# Side-chain swaps in a minibinder against a Deinococcus acyltransferase

The target was 1-acyl-sn-glycerol-3-phosphate acyltransferase from Deinococcus.

Target sequence: MHPLLSRLARLGLRLAGWTTEGERPDAQKYVLIAAPHTSDADFFTMVGGAWALGIAPKFMVKSSLFKGPVGLLMRALGGIPIAREARSDVVGQSCAEFARQAQLVVALLPKGTRRFTPHWKSGFYVLARRADVPVVLLSADYTRRVVRISGELTLTGEVEADMDVIRAFFAGVQGKRPEQNDVVRLASEVGE

Starting binder sequence: MEEDDLDEFFKELSKYVNKDDAKVIIKVMKLIIKSAKGSEDKEETILSAVFVVYAYLKVFILQ

In silico complex, binder last:
């Protein structure tokens, strides 16, 4: 990332009363997951926080948002268009992108919605395992006004153990609407 | 404090854009910060403006 852009983001966070904790990981390719997701403001705090840390994440956005001036803006911000017919293969497309790029951070919101849900989607887990890249965790705490980043987490395939590490990182973090905070648990952990 | 941070950013920005354009960017940022004072949506107000400046620099200046 160009130093001027990270400096702008750092300035913006400071002026908004936010700070960052942790340092950008050394890995050149990883899946960045962010939580809690309870409001539209999360786009600004989470992406802005990543930029302030020197990280330019890519994220999948429905292709209808890439029309006209909004499309130019979304591309500049790291958005990658995904067509309707390809929406079911976001993991496959992201794996292909990891194989093509020397440096790539793919950002995901495992909750998938701002509304309350009893579990996370597993797409980030499958992606990181298939692409053989670490997971990095990012939280936006609206009570502390802090964006915090983790070190690199190599998923072992022991889902409950891997998820215990992830749960510990997000413990106590307050979303903008805390009553709608993520339940940090995969659907596969609930089924049996 | 806020003025010191903006002055530092103006100096860095002036390495990439002419001083007139840099002054406009700083003036717009100052206006948005003033309008956001006392707002409970401060992060959305300030950061959305920052995102527009970010996109502008990335697309038209830094390529």
């Amino acid at each position: 990332m160009h130093p001027l852009l990270s400096r702008l983001a750092r300035l913006g966070l400071r002026l908004a009363g936010w700070t960052t904790e942790g340092e950008r990981p050394d890995a050149q390719k990883y899946v960045l997951i962010a939580a809690p997701h309870t409001s539209d403001a999360d786009f600004f705090t989470m992406v802005g926080g990543a930029w302030a840390l020197g990280i330019a994440p890519k994220f999948m956005v429905k292709s209808s948002l890439f029309k006209g001036p909004v499309g130019l803006l979304m591309r500049a911000l790291g958005g990658i268009p995904i067509a309707r017919e390809a929406r079911s293969d976001v993991v496959g497309q992201s794996c292909a992108e990891f194989a093509r790029q020397a440096q790539l951070v793919v950002a995901l919101l495992p909750k998938g919605t701002r509304r309350f849900t009893p579990h996370w989607k597993s797409g980030f887990y499958v992606l990181a395992r298939r692409a053989d890249v670490p997971v990095v965790l990012l939280s936006a705490d609206y009570t502390r006004r802090v964006v915090r980043i983790s070190g690199e987490l190599t998923l072992t395939g022991e889902v409950e153990a891997d998820m215990d590490v992830i749960r510990a990182f997000f413990a106590g973090v307050q979303g903008k609407r805390p009553e709608q905070n993520d339940v940090v648990r995969l659907a596969s952990e609930v089924g049996e | 404090m806020e003025e010191d941070d903006l002055d530092e950013f103006f100096k860095e920005l002036s390495k990439y854009v002419n001083k007139d354009d840099a002054k406009v960017i700083i003036k717009v940022m100052k206006l948005i910060i003033k309008s956001a004072k006392g707002s409970e949506d401060k992060e959305e107000t300030i950061l959305s403006a920052v995102f527009v400046v970010y996109a502008y620099l990335k697309v038209f200046i830094l390529q």

All structures and effects described here were computed from a structural model, and remain plausible but unmeasured predictions.

## p.Glu43Gln and p.Leu62Gln

Under p.Glu43Gln and p.Leu62Gln, the binder's predicted affinity moved sharply downward. Glu43, in the binder's third helix, had formed a salt bridge with target Arg145 and rested against Trp18 and Thr45. Neutral glutamine kept a hydrogen bond to Arg145 but gave up the charge pairing. Near the binder's C-terminus, Gln62 lost leucine's hold on target His2, Leu4 and Leu5. Either loss could have mattered, and the starting design remained the running best.

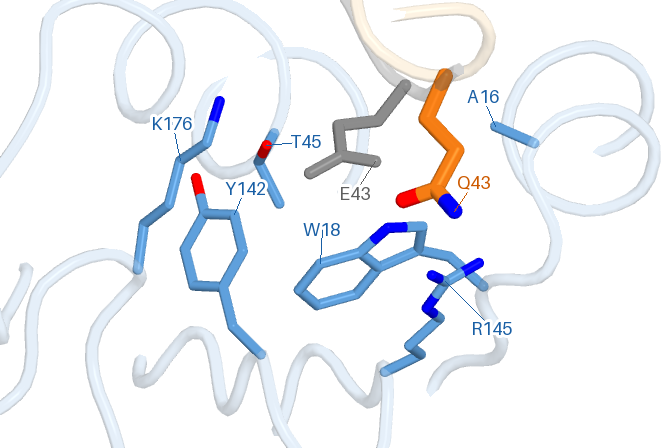
The p.Glu43Gln swap near target Trp18, Thr45 and Arg145, with the old side chain gray, the new one orange and target residues blue. The close-ups each come from a single predicted structure, whose polar contacts are dashed; some don't hold up in repeat predictions, and the text doesn't count them.

## p.Ser14Lys and p.Val59Tyr

The pair p.Ser14Lys and p.Val59Tyr was expected to leave the complex essentially unchanged. Binder position 14, in the first helix, made no lasting target contact as serine or lysine. In the third helix, Tyr59 lay against target Leu72 just as valine had, so the larger ring found no new partner. Neither swap was kept.

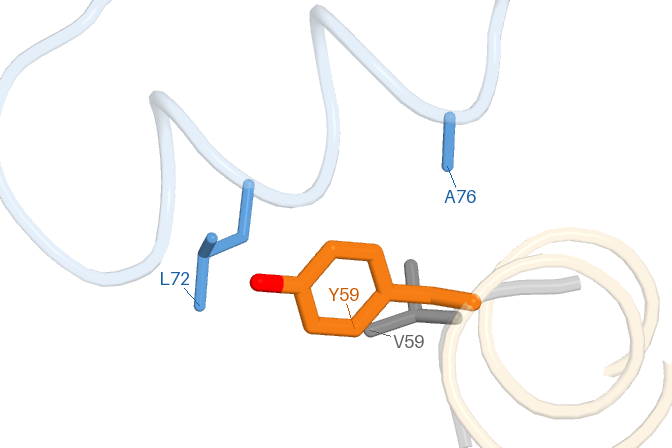
The p.Val59Tyr swap beside target Leu72 and Ala76.

## p.Tyr54Ala

Predicted binding after p.Tyr54Ala was worse than that of the running best. The tyrosine had reached from the binder's third helix to target Met1, Leu5 and Trp51, whereas alanine only grazed that area. Removing the ring probably left a hydrophobic patch poorly covered. Binder Glu12 also lost its salt bridge to target Arg7. Tyr54 stayed.

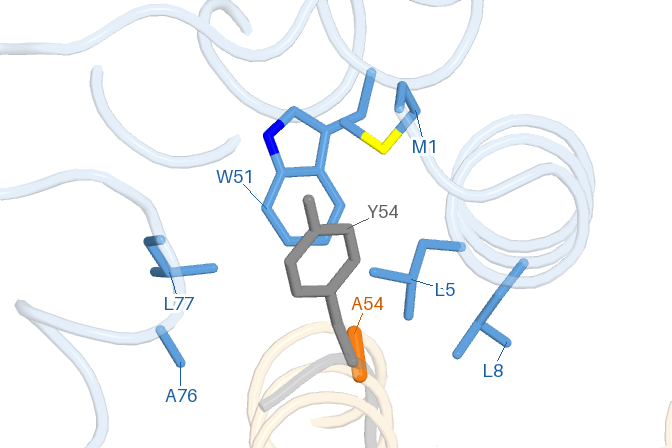
The p.Tyr54Ala swap among target Met1, Leu5, Leu8 and Trp51.

## p.Glu2Asp, p.Tyr16Ser and p.Met29Leu

Combining p.Glu2Asp, p.Tyr16Ser and p.Met29Leu gave a predicted affinity gain. In the binder's second helix, Leu29 settled against target Leu8, which methionine had only brushed. In the first helix, Asp2 preserved the contact with target Leu15, while Ser16 surrendered most of tyrosine's packing against His2 and Leu4. The new leucine pairing may have helped, but no swap could be credited alone. This candidate became the running best, carrying all three forward.

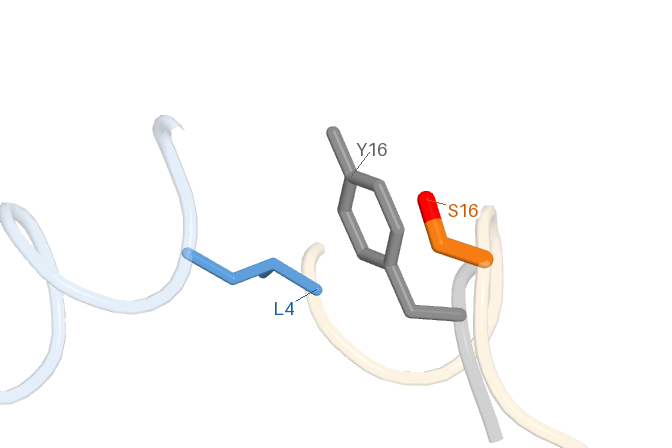
The p.Tyr16Ser swap near target Leu4, with the old binder laid onto the new pose.

## p.Lys58Ile

In the model, the p.Lys58Ile variant seemed to bind much less strongly than the running best. Both side chains, projecting from the binder's third helix, touched target Leu5 and Ala76, but only lysine hydrogen-bonded to the Ala76 backbone. Lysine offers a long nonpolar stem with a hydrogen-bond donor at its tip, and the result suggested that this site needed that tip as well as the stem. The swap was discarded.

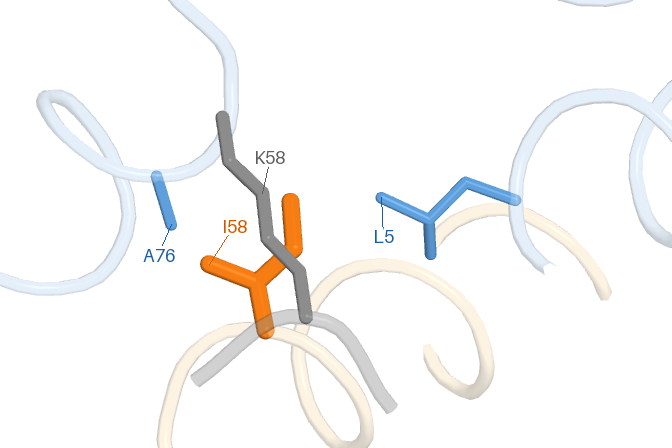
The p.Lys58Ile swap next to target Leu5 and Ala76.

## p.Met1Lys, p.Asp5Glu and p.Leu47Pro

The variant with p.Met1Lys, p.Asp5Glu and p.Leu47Pro showed greatly reduced binding in the prediction. Binder Leu47 had sat against target Leu13, Ala16 and Thr45, and proline traded these for Phe44. Proline also lacks the backbone NH that a helix relies on, making it the likeliest, though unproven, culprit in the third helix. Binder Glu5 retained the salt bridge to target Arg14, and Lys1 lost only a glancing contact. None was carried forward.

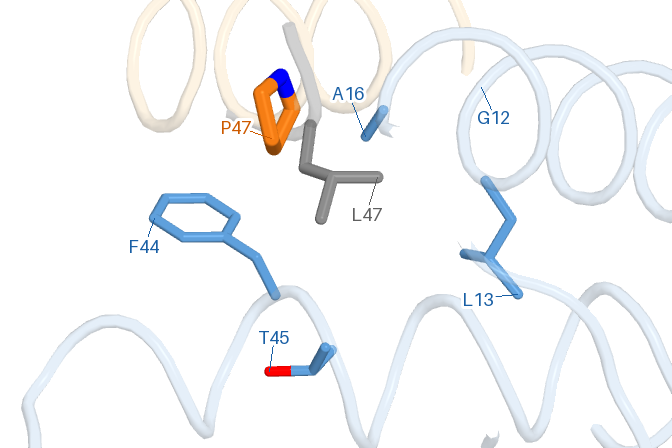
The p.Leu47Pro swap among target Leu13, Ala16, Phe44 and Thr45.

## p.Ile33Thr

Under p.Ile33Thr, computed affinity moved upward. Threonine is branched like isoleucine but smaller and more polar, and it met the same target residue, Leu15, from the binder's second helix. Elsewhere, binder Leu6 reached target Leu11, Phe9 regained Leu4, and Glu40 formed a backbone hydrogen bond with Lys176, although Asp41 lost its salt bridge to that lysine. The local contact did not explain the gain, which may have reflected a small repositioning. This candidate became the running best.

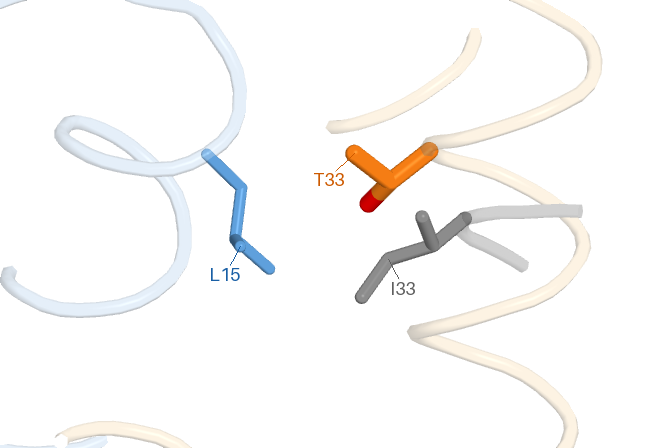
The p.Ile33Thr swap against target Leu15.

## p.Asp2Gly, p.Glu44Gln and p.Ile46Val

Together, p.Asp2Gly, p.Glu44Gln and p.Ile46Val were expected to weaken the complex. In the binder's third helix, Gln44 lost glutamate's salt bridge to target Lys176 and its contact with Ala41, though binder Asp41 picked up the lysine. The shorter Val46 still touched target Leu15 but no longer reached Ala16. Gly2 lost a faint contact with Leu15, and glycine tends to loosen helices. These small losses may have added up, and the running best stood.

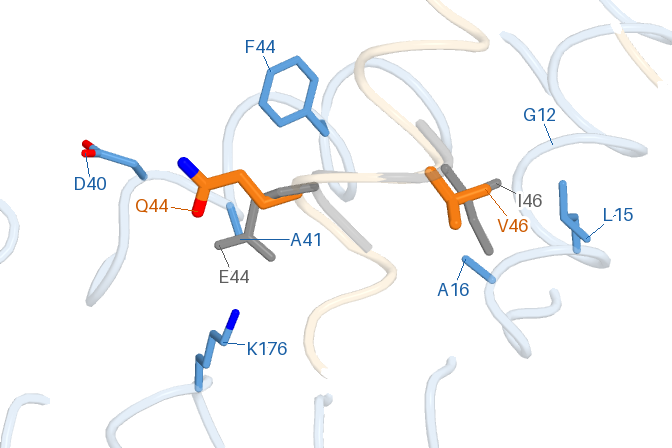
The p.Glu44Gln and p.Ile46Val swaps near target Leu15, Ala16, Ala41, Phe44 and Lys176.

## p.Met1Ser and p.Ser16Tyr

Modelled binding after p.Met1Ser and p.Ser16Tyr was better than that of the running best. Returning tyrosine to binder position 16 restored packing against target His2 and Leu4, a surface that serine was too short to cover. Binder Ser1 made no lasting contact, while nearby Asp5 added packing to its salt bridge with target Arg14. The ring was the more obvious contributor, though it was not tested alone. Both swaps entered the running best.

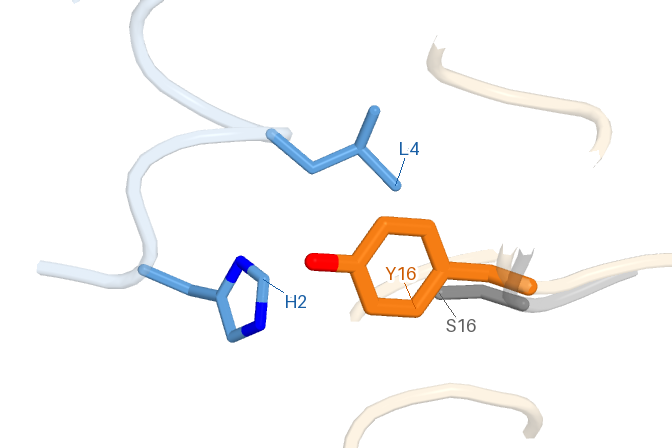
The p.Ser16Tyr swap beside target His2 and Leu4.

## p.Asp5Gln, p.Lys42Phe and p.Val50Leu

The combination of p.Asp5Gln, p.Lys42Phe and p.Val50Leu led to a large predicted affinity loss. Binder Gln5 could not keep the salt bridge to target Arg14. In the third helix, Phe42 removed a positive charge near target Arg145 and packed against it, while Leu50 extended valine's contacts with target Leu8 and Gly12 to Ala9 and Trp51. The extra contacts did not rescue the candidate, perhaps because of crowding or the missing salt bridge. It was set aside.

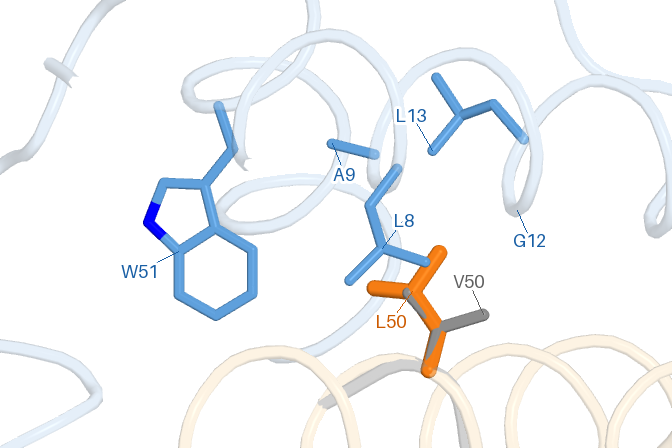
The p.Val50Leu swap among target Leu8, Ala9, Gly12 and Trp51.

## p.Glu12Arg, p.Thr33Ile and p.Tyr54Lys

With p.Glu12Arg, p.Thr33Ile and p.Tyr54Lys, the binder appeared in the model to hold the target far less strongly than the running best. Binder Arg12 replaced a salt bridge to target Arg7 with a like-charge encounter. Lys54 gained a hydrogen bond to the target's Ala76 backbone, but lost Met1 and put a charge beside nonpolar Leu5 and Trp51. Binder Ile33 still touched target Leu15, yet undid an earlier predicted gain. All three were plausible liabilities, and none was kept.

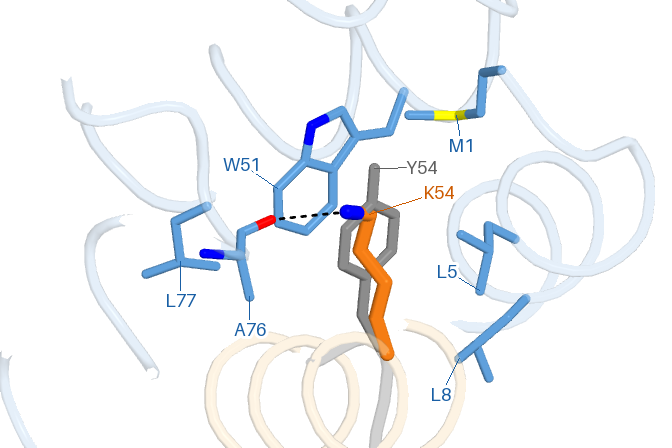
The p.Tyr54Lys swap near target Met1, Leu5, Trp51 and Ala76.

## p.Phe9Tyr and p.Glu44Gln

The variant carrying p.Phe9Tyr and p.Glu44Gln showed essentially unchanged predicted binding. In the binder's first helix, Tyr9 preserved the ring's contacts with target Leu4, Arg7, Leu8 and Leu11 and added a hydrogen bond to the Leu4 backbone. Binder Gln44 again lost target Lys176, and Asp41 again took over the salt bridge. The swaps may have been individually neutral or may have offset each other. The running best was retained.

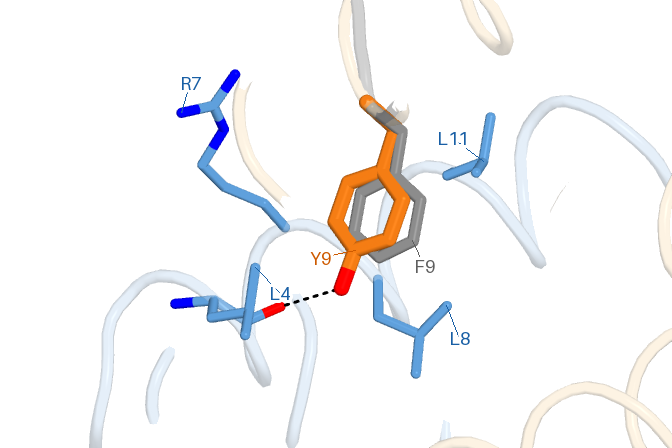
The p.Phe9Tyr swap against target Leu4, Arg7, Leu8 and Leu11.

## p.Val50Ile

Under p.Val50Ile, the computed affinity hardly moved. Isoleucine met target Leu8 and Gly12, exactly as the binder's valine had. The site apparently had room for one more carbon on a side chain with the same branching near the backbone, but offered no reward for it. Val50 stayed.

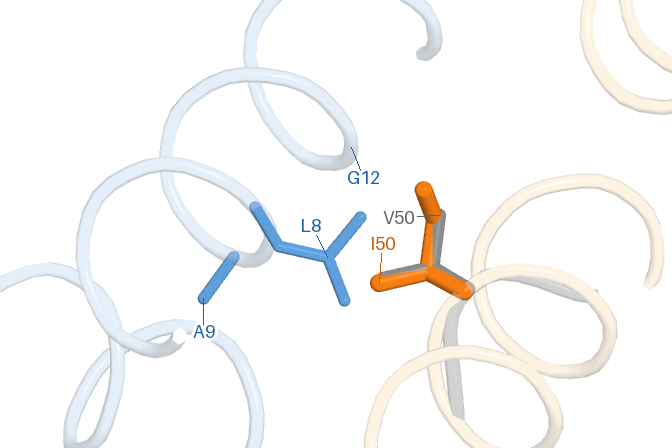
The p.Val50Ile swap facing target Leu8, Ala9 and Gly12.

## p.Lys30Arg, p.Ser48Gly and p.Val59Tyr

The swaps p.Lys30Arg, p.Ser48Gly and p.Val59Tyr were expected to leave the complex about as strong as before. Binder position 30, in the second helix, had no stable target partner with either residue. Gly48 weakened serine's contact with target Phe44, while Tyr59 lay against target Leu72 and Ala76, where valine had only skimmed Ala76. These peripheral changes seemed to matter little overall and were not adopted.

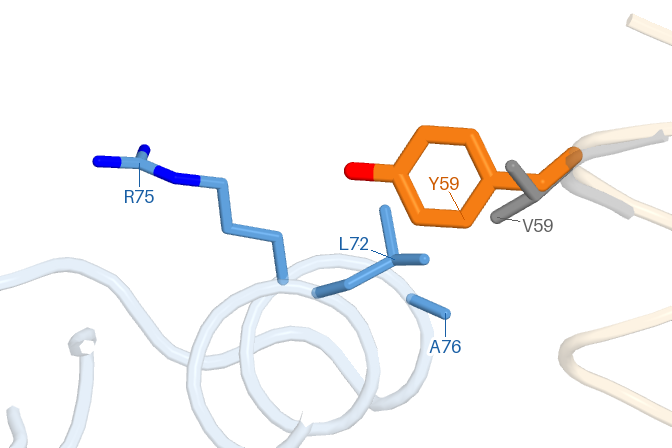
The p.Val59Tyr swap near target Leu72, Arg75 and Ala76.

## p.Glu43Phe, p.Leu57Gln and p.Phe60His

Predicted binding after p.Glu43Phe, p.Leu57Gln and p.Phe60His was far worse than that of the running best. The model could not place this binder reliably, so its new contacts were unknown. Previously, binder Glu43 had hydrogen-bonded to target Trp18 and touched Thr45 and Tyr142, Leu57 had covered target Leu4 and Leu5, and Phe60 had lacked a steady partner. Making a polar site greasy and a greasy site polar plausibly undermined both ends of the third helix. The candidate was dropped.

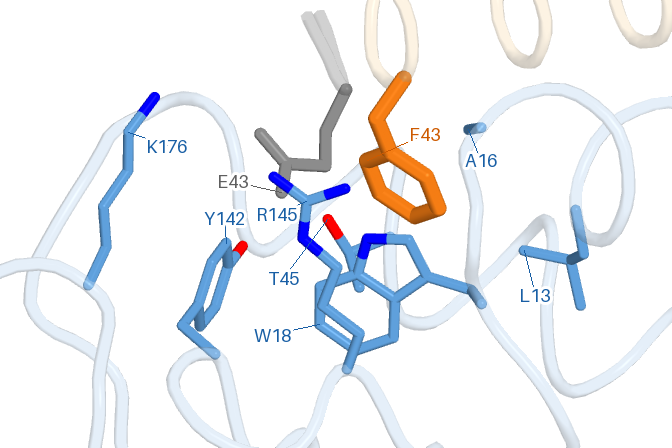
The p.Glu43Phe swap, in an uncertain pose, with target Trp18, Thr45, Tyr142 and Arg145.

## p.Asp5Glu, p.Tyr16Asp and p.Leu29Met

The set p.Asp5Glu, p.Tyr16Asp and p.Leu29Met produced a predicted affinity loss. Binder Glu5 kept the salt bridge to target Arg14, and Met29 sat more firmly against target Leu8 and Leu11. Asp16, however, lost target His2 and placed a charge beside Leu4. Binder Leu6 also let go of target Leu11 and Leu15. Poorer packing along the first helix may have outweighed the added contacts, and the running best was unchanged.

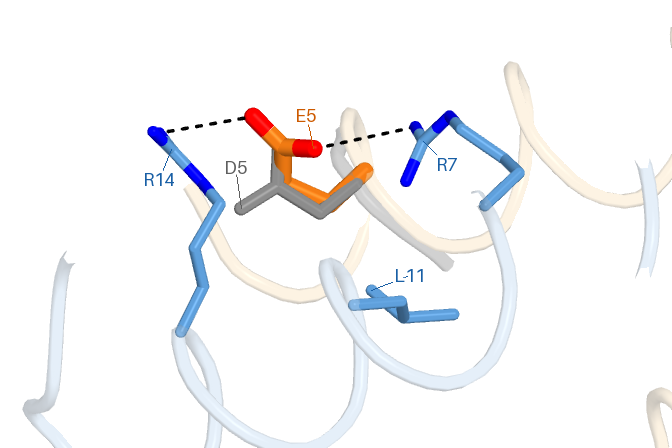
The p.Asp5Glu swap near target Arg7, Leu11 and Arg14.

## p.Val59Tyr

On its own, p.Val59Tyr seemed in the model to bind about as strongly as the running best. The binder's tyrosine reached target Leu72, Arg75 and Ala76 and hydrogen-bonded to the Ala76 backbone, much more than valine's light touch. Why this brought no gain was unclear, but it matched the earlier candidates carrying Tyr59. Valine was retained.

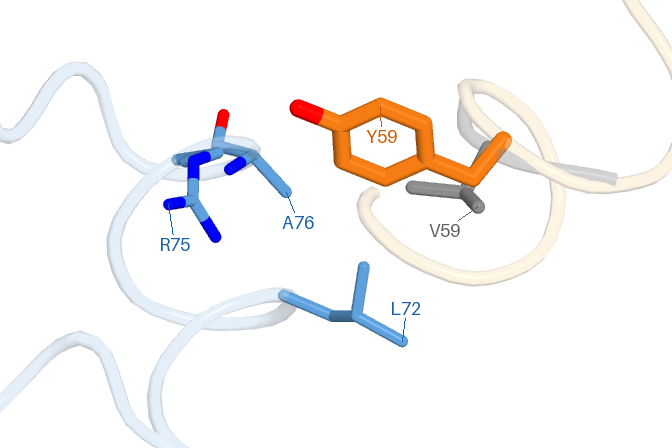
The p.Val59Tyr swap alongside target Leu72, Arg75 and Ala76.

## The resulting binder and the target's preferences

The overall best design carried p.Met1Ser, p.Glu2Asp, p.Met29Leu and p.Ile33Thr, with Tyr16 restored. It was predicted to bind far better than the starting design, with a confidently modelled interface.

Final binder sequence: SDEDDLDEFFKELSKYVNKDDAKVIIKVLKLITKSAKGSEDKEETILSAVFVVYAYLKVFILQ

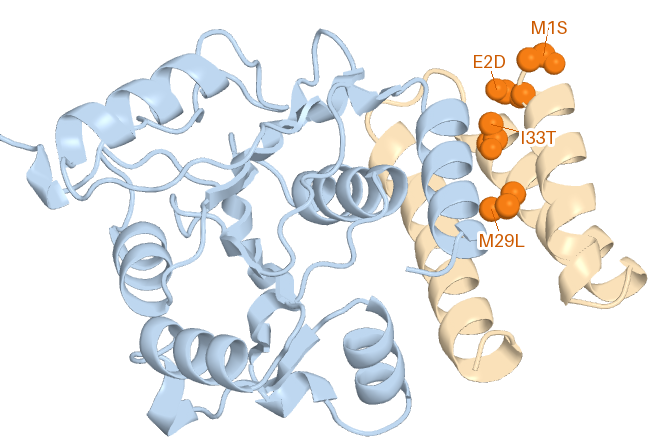
The whole final complex, with the target pale blue, the binder pale orange and side chains that differ from the start as orange spheres.

The predictions favored broad nonpolar coverage of the target's leucine-rich N-terminal helix and the surface around Phe44 and Trp51. The binder supplied aromatic rings at positions 9, 16, 51 and 54, leucines at 6, 47, 57 and 62, isoleucine at 46, and valine or isoleucine at 50. Of these, only Tyr54 was shown to matter by a lone swap, and Leu6 and Phe51 were never varied.

Among the binder's polar residues, single swaps supported Lys58, which reached the target's Ala76 backbone, and threonine over isoleucine at position 33. Grouped swaps suggested keeping acidic residues at 5 and 12, opposite target Arg14 and Arg7, and Glu43 near target Trp18. Binder positions 14, 30, 48 and 59 appeared tolerant of the swaps tried.

The predictions argued against shrinking Tyr54 or removing the donor at 58 and, less directly, against proline in the third helix, polar replacements for the contacting leucines, and a positive charge facing target Arg7. They favored preserving well-matched side chains over simply accumulating contacts.